Residue by residue: a 72-residue minibinder on a lysosomal thiol reductase from Eurytemora carolleeae

The target is the gamma-interferon-inducible lysosomal thiol reductase isoform X3 from Eurytemora carolleeae, shown here as a sequence that may be one domain of it.

Target sequence: MKQFILFSSFLLVGTSTCSAQDAPVEISVYYESLCPDSVEFIVVELDPVFKLFGDAINVQFKPYGIAETTGEEGSWEFTCQHGPNECYGNMMHACLINLVPEQGDIVPLIDCIMSKSPASIATAELCMGRITNPVDIALVEECILVDGSSLLYIS

Starting binder sequence: MRRFRIYIYDDGYVIVQLDDGKRIYYNLRALRDDGEPRLASVLGEALLVRLGSPFLLPTDDPARAEIRWVRR

In silico complex, binder last:
């Protein structure tokens, strides 16, 4: 960040006690793990914007898109646009989002996974090595089995 | 609070829904000037206010607002 160009008095205006400009812009992204257009948006559109303006943006990933849900709590059934493997990927992403709360970690994590193999637990483990506060992949696997459908439903 | 809901649809279409109900549509495969993501233009005014840079003046077309190089 070129904050030392803040030498200009106009940038120092941002040091006022008025806090109306401190709130990040909230961005909810509704996507599907195996949707090629979701991959393109996250990798080509979202990631560069987050790298440039991350402090001004708060991203909520919604890995459900337009998939259909039937049933009730404890036995949700999901119909995913790109088949059952997409449902698995969407649950995996929901678990990652729940377990990795820092914006500086979750956004690069999802970007890495989407750019490689979006529904692969092995890819999620690989991409964990790229973030500051990784989570043991065993916790993600447990989350998918125990909480995945519930987390996906509420996303 | 400024909130944008972004839905990715088939055939590269992206719908950006604002809090006031306004929708902005674009296509991921449309040509982008100077390599910038179209999302940056869509968010332009909101990002300008959050960054606190009064020198990033919006144009008459908010989708074309210039976002100065405030790189991190």
């Amino acid at each position: 960040m070129k904050q030392f160009i803040l030498f200009s008095s106009f940038l120092l205006v941002g040091t006022s006690t008025c806090s109306a400009q401190d709130a990040p812009v909230e961005i909810s992204v509704y996507y599907e793990s195996l949707c090629p257009d979701s991959v393109e948006f996250i990798v080509v559109e979202l990631d560069p914007v987050f790298k440039l303006f991350g402090d001004a943006i708060n991203v909520q990933f919604k890995p459900y898109g337009i998939a259909e849900t039937t049933g009730e709590e404890g036995s949700w059934e999901f119909t995913c646009q790109h088949g059952p493997n997409e449902c698995y990927g969407n649950m995996m992403h929901a678990c990652l989002i729940n377990l990795v709360p820092e914006q500086g970690d979750i956004v690069p994590l999802i970007d890495c996974i989407m750019s490689k193999s979006p529904a692969s637990i092995a890819t999620a483990e690989l991409c964990m090595g790229r973030i500051t506060n990784p989570v043991d992949i065993a916790l993600v696997e447990e989350c998918i089995l125990v909480d995945g459908s519930s987390l996906l439903y509420i996303s | 609070m400024r909130r944008f809901r972004i839905y990715i649809y088939d055939d590269g279409y992206v719908i950006v829904q604002l809090d006031d109900g306004k929708r902005i549509y674009y296509n991921l495969r449309a040509l982008r000037d100077d390599g910038e993501p179209r999302l940056a233009s869509v968010l332009g005014e909101a990002l300008l206010v959050r960054l606190g840079s009064p020198f990033l003046l919006p144009t008459d077309d908010p989708a074309r607002a210039e976002i100065r190089w405030v790189r991190r």

Every structure and every binding outcome described below was computed, and none was measured.

The first mutant carried p.Phe4Ile and p.Phe55Val. Phe4, on the binder's first strand, packed on the target's Val25 and paired backbone to backbone with Glu26 and Ser28. Phe55 sat in a loop without a steady target contact. Predicted binding was improved, and both substitutions were carried forward. Ile4 kept all of Phe4's contacts and Val55 still made none, while the pose shifted and the binder's Arg50 lost its contacts with Asp22 and Ala23. Isoleucine generally suits strands, which may have helped, but the contacts don't explain the gain.

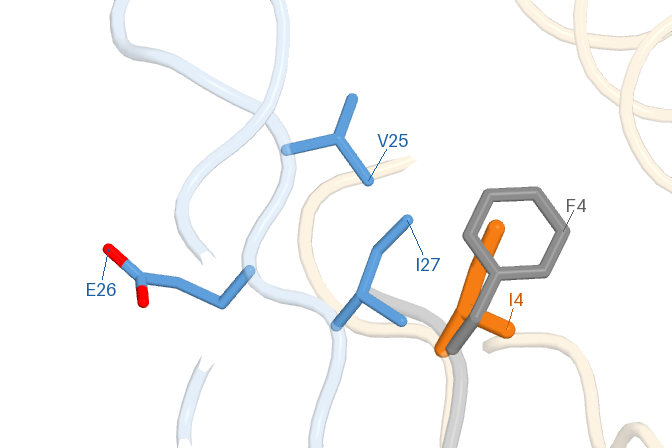
Close-up of p.Phe4Ile, with the old side chain in gray, the new one in orange and the target's Val25, Glu26 and Ile27 in blue. The close-ups each come from a single predicted structure, whose polar contacts are dashed; the text goes by what most predictions agree on, which may be fewer bonds.

Next came p.Leu56Glu and p.Leu57Tyr, neighbors in a binder loop. Neither leucine had a steady contact with the target. Predicted binding was unchanged, so the incumbent stayed as it was. Glu56 and Tyr57 made no steady contact either, and side chains this far from the interface would be expected to matter little to it.

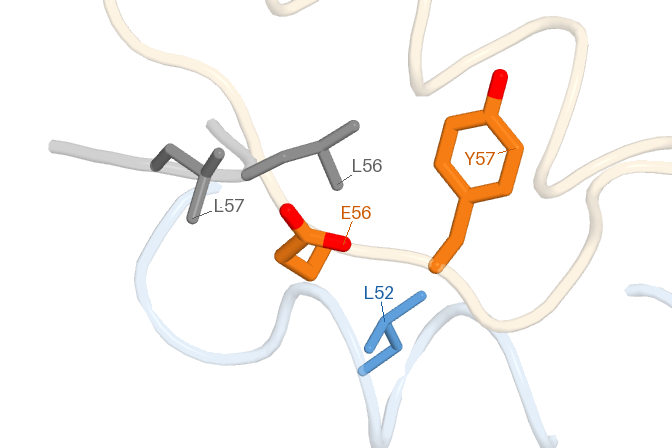
Close-up of p.Leu56Glu and p.Leu57Tyr, with the target's Leu52 drawn.

A triple mutant combined p.Arg5Leu, p.Asp11Glu and p.Leu39Asn. Arg5, on the first strand, packed on the target's Tyr30, and Asp11, in a loop, was only marginally in touch with Asp37. Leu39, on the binder's helix, packed on Phe41, Glu45, Leu46 and Val49, and its backbone hydrogen-bonded to Glu45. The modelled interface deteriorated, and the incumbent was kept. Leu5 had only slight contact with Ser28 and Tyr30, Glu11 gained a backbone hydrogen bond to Asp37, and Asn39 lost every steady contact. A polar asparagine probably suits that largely greasy patch poorly, though the trial can't separate the three changes.

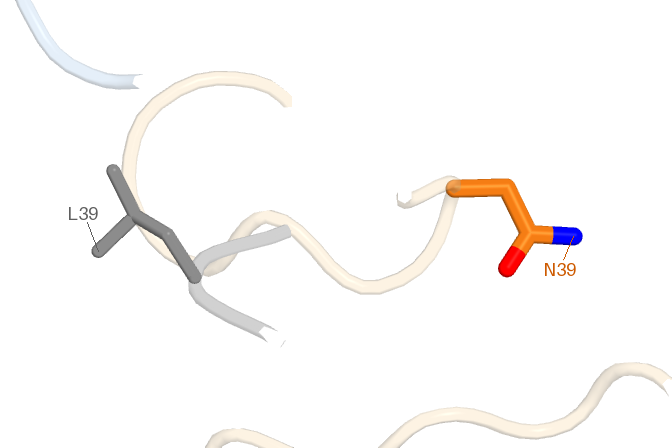
Close-up of p.Leu39Asn, with no target residue near enough to be drawn.

The following mutant paired p.Arg3Glu with p.Leu47Phe. Arg3, on the first strand, packed on the target's Glu26, while Leu47, on the helix, packed on Val25 and Phe53. The pair was predicted to be tolerated, with no real change in binding, and the incumbent stood. Glu3 still packed on Glu26 despite the like charge, and Phe47 held on to Phe53 but not Val25. Phenylalanine is still greasy, which may be why this spot accepted it.

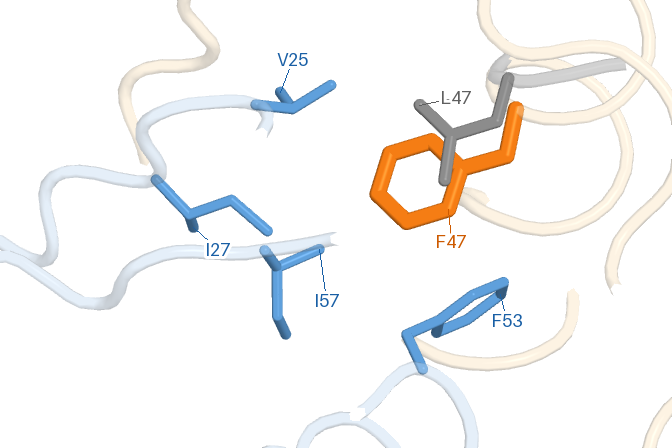
Close-up of p.Leu47Phe, with the target's Val25, Ile27, Phe53 and Ile57 drawn.

Three aromatic substitutions then arrived together: p.Tyr7Phe, p.Leu43Phe and p.Arg64Phe. Tyr7, on the first strand, packed on the target's Tyr30. Leu43, on the helix, packed on Ile27 and Phe53, and the loop residue Arg64 touched nothing steadily. The mutant was predicted to bind worse and was set aside. Phe7 kept Tyr30 and Phe64 remained idle, but Phe43 packed on Phe41 and Val49 instead. The pose shifted: the binder's Met1, Arg2 and Ile6 gained packing, while Tyr26 lost its hydrogen bond to Glu45 and Leu39 lost Phe41 and its backbone bond to Glu45. The larger ring at 43 may have disturbed the helix's fit.

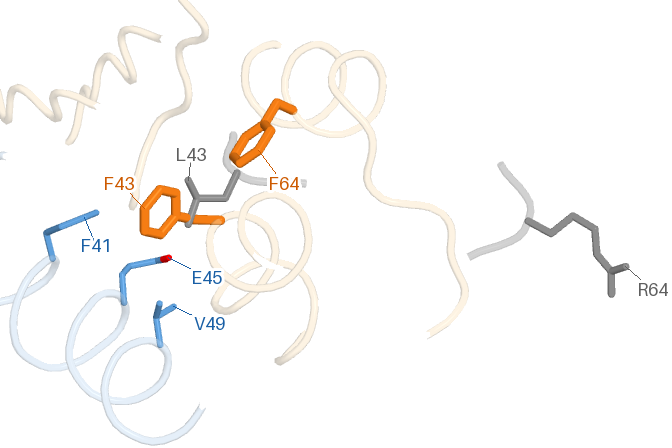
Close-up of p.Leu43Phe and p.Arg64Phe, with the target's Phe41, Glu45 and Val49 drawn.

Subtler changes followed in p.Ile6Leu and p.Leu39Val. Ile6, on the first strand, packed on the target's Ile27 and Phe41 and paired through its backbone with Ser28 and Tyr30. Leu39 had the helix contacts already described, with Phe41, Glu45, Leu46 and Val49. The combination was predicted to be severely damaging, and the incumbent remained. The model gave no trustworthy placement, so no new contacts can be read. Since both new residues are greasy, side-chain shape may matter here as well as polarity.

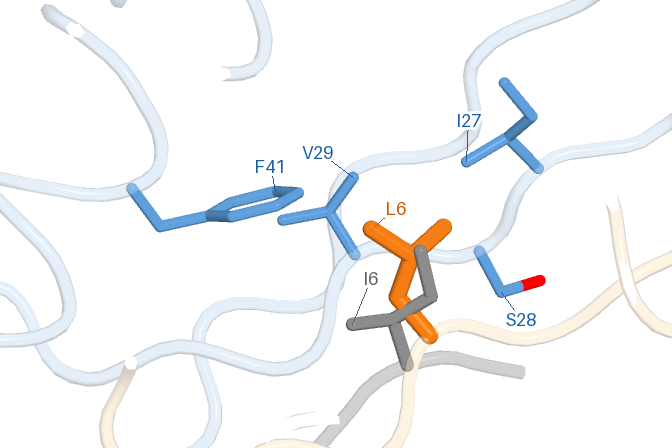
Close-up of p.Ile6Leu, with the target's Ile27, Ser28, Val29 and Phe41 drawn.

In the next mutant, p.Ala40Ile was joined by p.Leu56Val. Ala40, on the helix, only grazed the target's Val49, and Leu56 was the loop residue without a steady contact. Predicted binding was reduced drastically, leaving the incumbent in place. Again the binder could not be placed reliably. Isoleucine is much bulkier than alanine, so crowding at position 40 is a plausible cause, though not an isolated one.

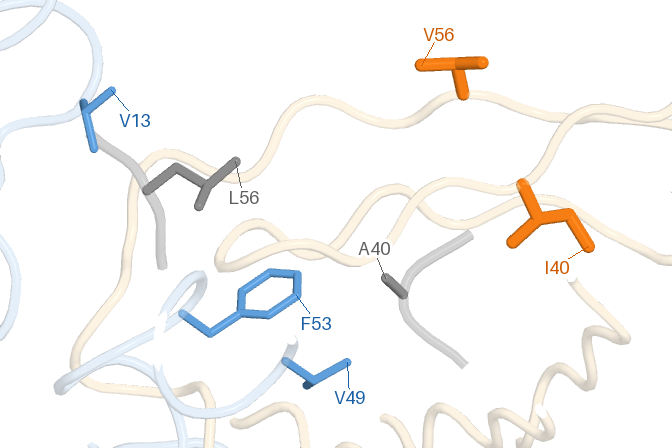
Close-up of p.Ala40Ile and p.Leu56Val, with the target's Val13, Val49 and Phe53 drawn.

Position 40 changed again in p.Ala40Thr, this time alongside p.Leu43Val. Ala40 had its light touch on Val49, and Leu43 packed on Ile27 and Phe53. This mutant, too, was predicted to bind far worse, and nothing was carried forward. With no dependable pose, its contacts are unknown. Threonine is larger than alanine and valine smaller than leucine, so either size change could have upset the helix's packing.

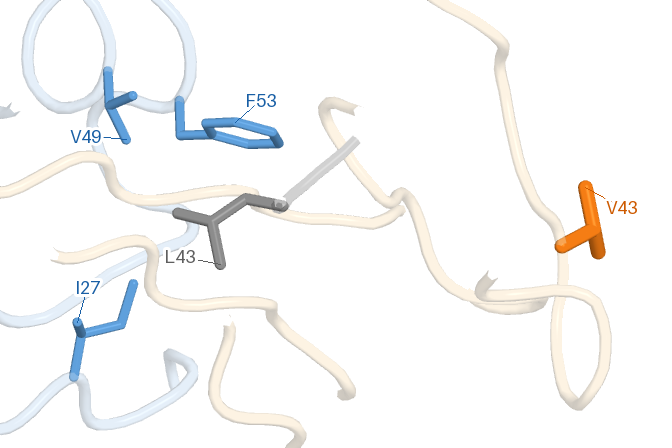
Close-up of p.Leu43Val, with the target's Ile27, Val49 and Phe53 drawn.

Strand and helix were altered together by p.Ile8Asn and p.Leu39Phe. Ile8 paired through its backbone with the target's Tyr30 and packed on Asp37, Ser38 and Phe41; Leu39 was still the helix residue on Phe41, Glu45, Leu46 and Val49. The modelled interface deteriorated sharply, and the incumbent held. No settled arrangement emerged to show what the new residues touched. Asparagine gives up greasy surface beside Phe41, a likely cost, but the larger ring at 39 may have contributed.

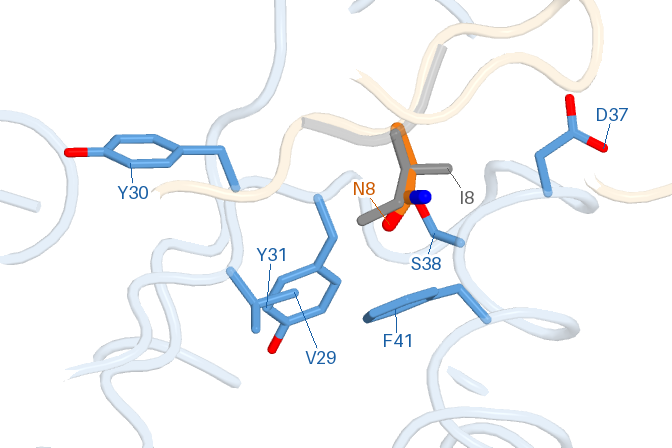
Close-up of p.Ile8Asn, with the target's Val29, Tyr30, Tyr31, Asp37, Ser38 and Phe41 drawn.

Two loop substitutions, p.Pro54Glu and p.Leu56Glu, made up the next mutant. Neither original residue had a steady contact with the target. Predicted binding was unchanged, and the incumbent was retained. The two glutamates also stayed clear of steady contact, which fits a loop that takes little part in the interface.

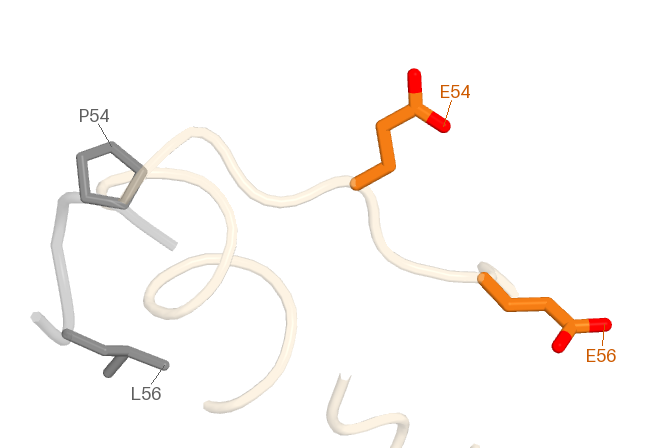
Close-up of p.Pro54Glu and p.Leu56Glu, with no target residue near enough to be drawn.

Then came p.Ile8Lys with p.Leu39Ala. Ile8 still packed on Asp37, Ser38 and Phe41 and paired with Tyr30, and Leu39 kept its broad helix contact. Together the substitutions were predicted to weaken binding greatly, so the incumbent was unchanged. The prediction offered no reliable pose. Lysine's charge could in principle attract Asp37, but it is a poor match for Phe41, and alanine offers less greasy surface than leucine.

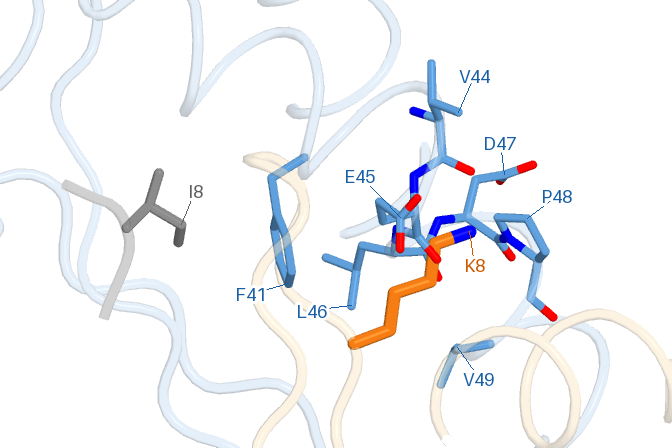
Close-up of p.Ile8Lys, with the target's Phe41, Val44, Glu45, Leu46, Asp47, Pro48 and Val49 drawn.

Another triple mutant held p.Arg5Asn, p.Pro37Val and p.Arg72Tyr. Arg5 packed on the target's Tyr30, while Pro37, in the loop before the helix, and Arg72, at the chain's end, had no steady contact. The set was predicted to be advantageous, and all three substitutions joined the incumbent. Asn5 kept Tyr30, Val37 packed on Glu45 and Pro48, and Tyr72 touched nothing steadily. The binder's Arg2 also gained a side-chain hydrogen bond to the backbone of Ala23. Added greasy contact from Val37 may have helped, but the three changes weren't tested apart.

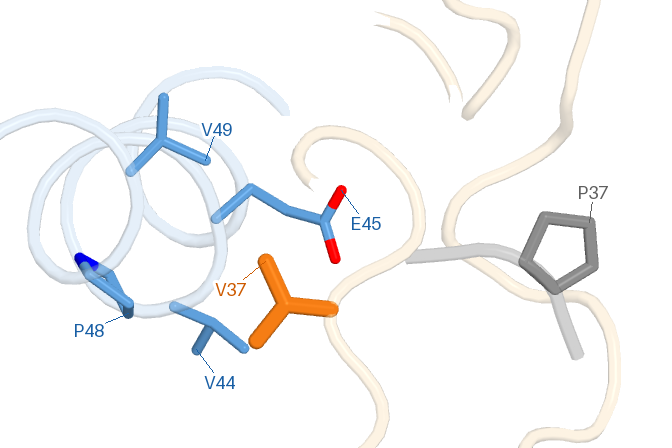
Close-up of p.Pro37Val, with the target's Val44, Glu45, Pro48 and Val49 drawn.

From this new incumbent, a mutant was built with p.Tyr7Gly, p.Ile8Gln and p.Asp10Pro. Tyr7 packed on Tyr30, and Ile8 paired with Tyr30 while packing on Asp37 and Phe41. Asp10, in a loop, hydrogen-bonded to His82 but lay near the like-charged Asp37. Predicted binding was reduced by a large margin, and the incumbent stayed. No credible pose survived. Glycine removes the aromatic side chain at 7 and glutamine puts a polar group at 8, so lost packing is a likely factor.

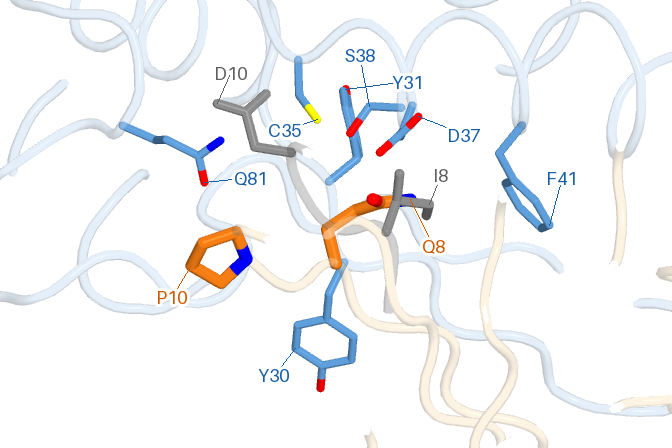
Close-up of p.Ile8Gln and p.Asp10Pro, with the target's Tyr30, Tyr31, Cys35, Asp37, Ser38, Phe41 and Gln81 drawn.

The pair p.Arg38Ala and p.Leu43Phe came next. Arg38, in the loop before the helix, made a backbone hydrogen bond to the target's Glu45, and Leu43 packed on Ile27 and Phe53. This mutant was predicted to bind much worse and was not kept. Ala38 had no steady contact, and Phe43 packed on Leu46 and Val49 instead. As the pose shifted, Gly12 gained a backbone hydrogen bond to Asp37, but Arg2 lost its bond to Ala23 and Val37 lost Glu45 and Pro48. Removing a positive charge near Glu45 may have hurt, as may the bulkier ring.

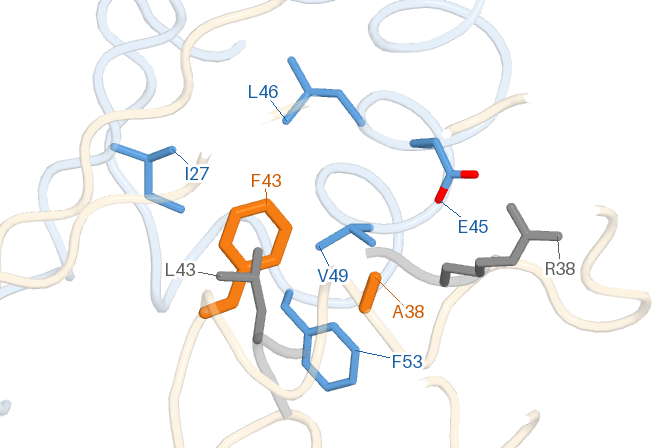
Close-up of p.Arg38Ala and p.Leu43Phe, with the target's Ile27, Glu45, Leu46, Val49 and Phe53 drawn.

Three regions changed at once with p.Arg2Leu, p.Asp11Ile and p.Leu43Asn. Arg2, near the binder's start, hydrogen-bonded through its side chain to the backbone of Ala23 and paired with Glu26. Asp11 was barely within reach of Asp37, and Leu43 packed on Ile27 and Phe53. The result was predicted to be highly damaging, and the incumbent survived. The model found no convincing pose. Leucine can't replace arginine's side-chain hydrogen bond, and asparagine is polar where leucine was greasy; either could have contributed.

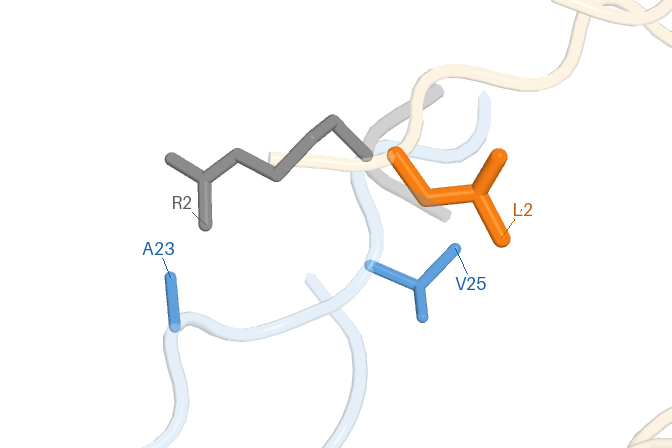
Close-up of p.Arg2Leu, with the target's Ala23 and Val25 drawn.

The next mutant brought together p.Tyr7Phe, p.Leu39Asp and p.Arg50Leu. Tyr7 packed on Tyr30, Leu39 packed on Phe41, Glu45, Leu46 and Val49, and Arg50, further along the helix, packed on Val25. Predicted binding was reduced, and the incumbent was kept. Phe7 retained Tyr30, Leu50 had only slight contact with Val25, and Asp39 had no steady contact. In the shifted pose, Ile6 reached Val29, Gly12 bonded to Asp37 and Arg32 packed on Glu40, but Arg32 lost its salt bridge with Glu45, and Leu28 and Val37 also left that residue. An acidic side chain at 39 is probably unwelcome near Glu45 and its greasy neighbors.

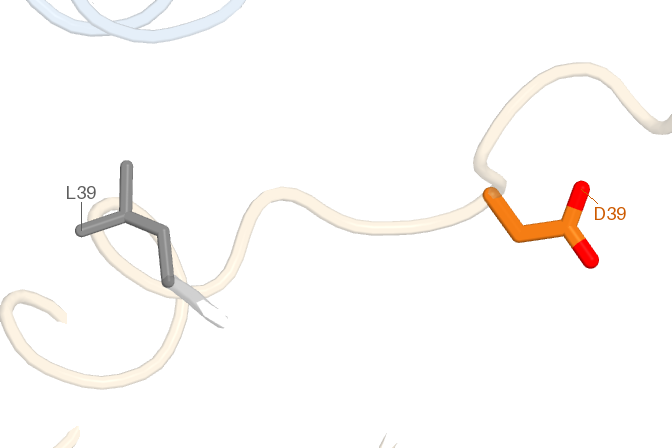
Close-up of p.Leu39Asp, with no target residue near enough to be drawn.

Finally, p.Ile8Val was combined with p.Arg50Leu. Ile8 paired with Tyr30 and packed on Asp37 and Phe41, while Arg50 packed on Val25. The double mutant was predicted to strengthen binding, and both substitutions were carried forward. Val8 kept those contacts and added Ser38, and Leu50 stayed on Val25. Arg3 packed on Glu26 and hydrogen-bonded to Ser28, and Gly12 gained its backbone bond to Asp37, although Tyr26 lost Glu45 and Val37 lost Glu45 and Pro48. Both new side chains are greasy and suit their greasy neighbors, a likely but unisolated benefit.

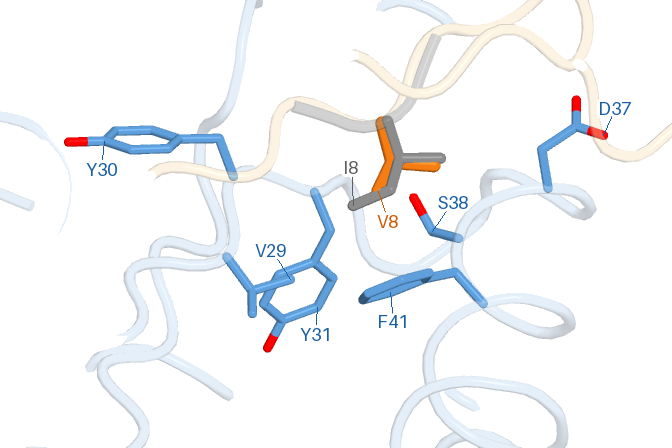
Close-up of p.Ile8Val, with the target's Val29, Tyr30, Tyr31, Asp37, Ser38 and Phe41 drawn.

That last mutant was the overall best, predicted to bind far better than the starting design. It carries p.Phe4Ile, p.Arg5Asn, p.Ile8Val, p.Pro37Val, p.Arg50Leu, p.Phe55Val and p.Arg72Tyr.

Final binder sequence: MRRINIYVYDDGYVIVQLDDGKRIYYNLRALRDDGEVRLASVLGEALLVLLGSPVLLPTDDPARAEIRWVRY

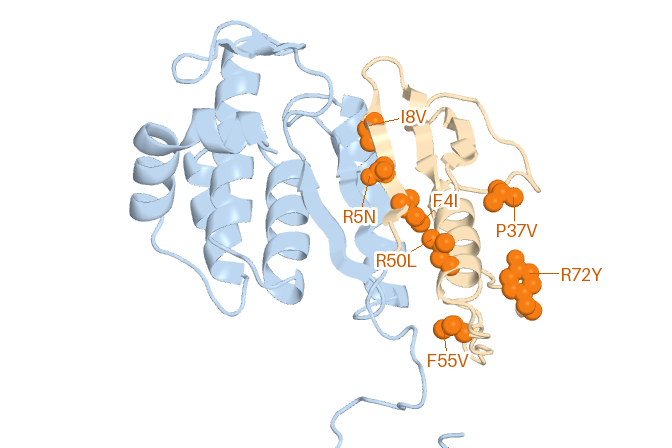
The whole final complex, with the target in pale blue, the binder in pale orange and the side chains that differ from the start as orange spheres.

What the predictions favor for this target is a binder strand paired with the target's Glu26, Ser28 and Tyr30, backed by a greasy helix. On the strand, isoleucine works at 4 and 6, and valine or isoleucine at 8, beside Phe41. Every polar replacement at 8 came with a large predicted loss, though always in company. Tyr7 is worth keeping for its packing on Tyr30, but its hydroxyl was never tested alone.

On the helix, leucine is the safest choice at 39 and 43, facing Phe41 and Val49. Every replacement tried at either position, whether polar, smaller or aromatic, belonged to a mutant predicted to bind worse. Position 40 favors small alanine, since both larger residues accompanied large losses. Position 47 needs a greasy side chain and tolerated phenylalanine. Leucine at 50 can pack on Val25, but it appeared in one weaker mutant and one stronger one, so its own effect is unclear.

Around this core, positive charge suits the target's acidic residues: in the final model, Arg29 pairs with Asp37 and Arg38 with Glu45. Arg2 adds side-chain hydrogen bonds to the backbone of Gln21 and Ala23. The things to avoid are polar or acidic residues at the greasy contacts and added bulk at 40. Charge alone isn't a complete guide, since glutamate at 3 was tolerated beside Glu26. The loop at 54, 56 and 57 offers more freedom, as substitutions confined to it left predicted binding unchanged.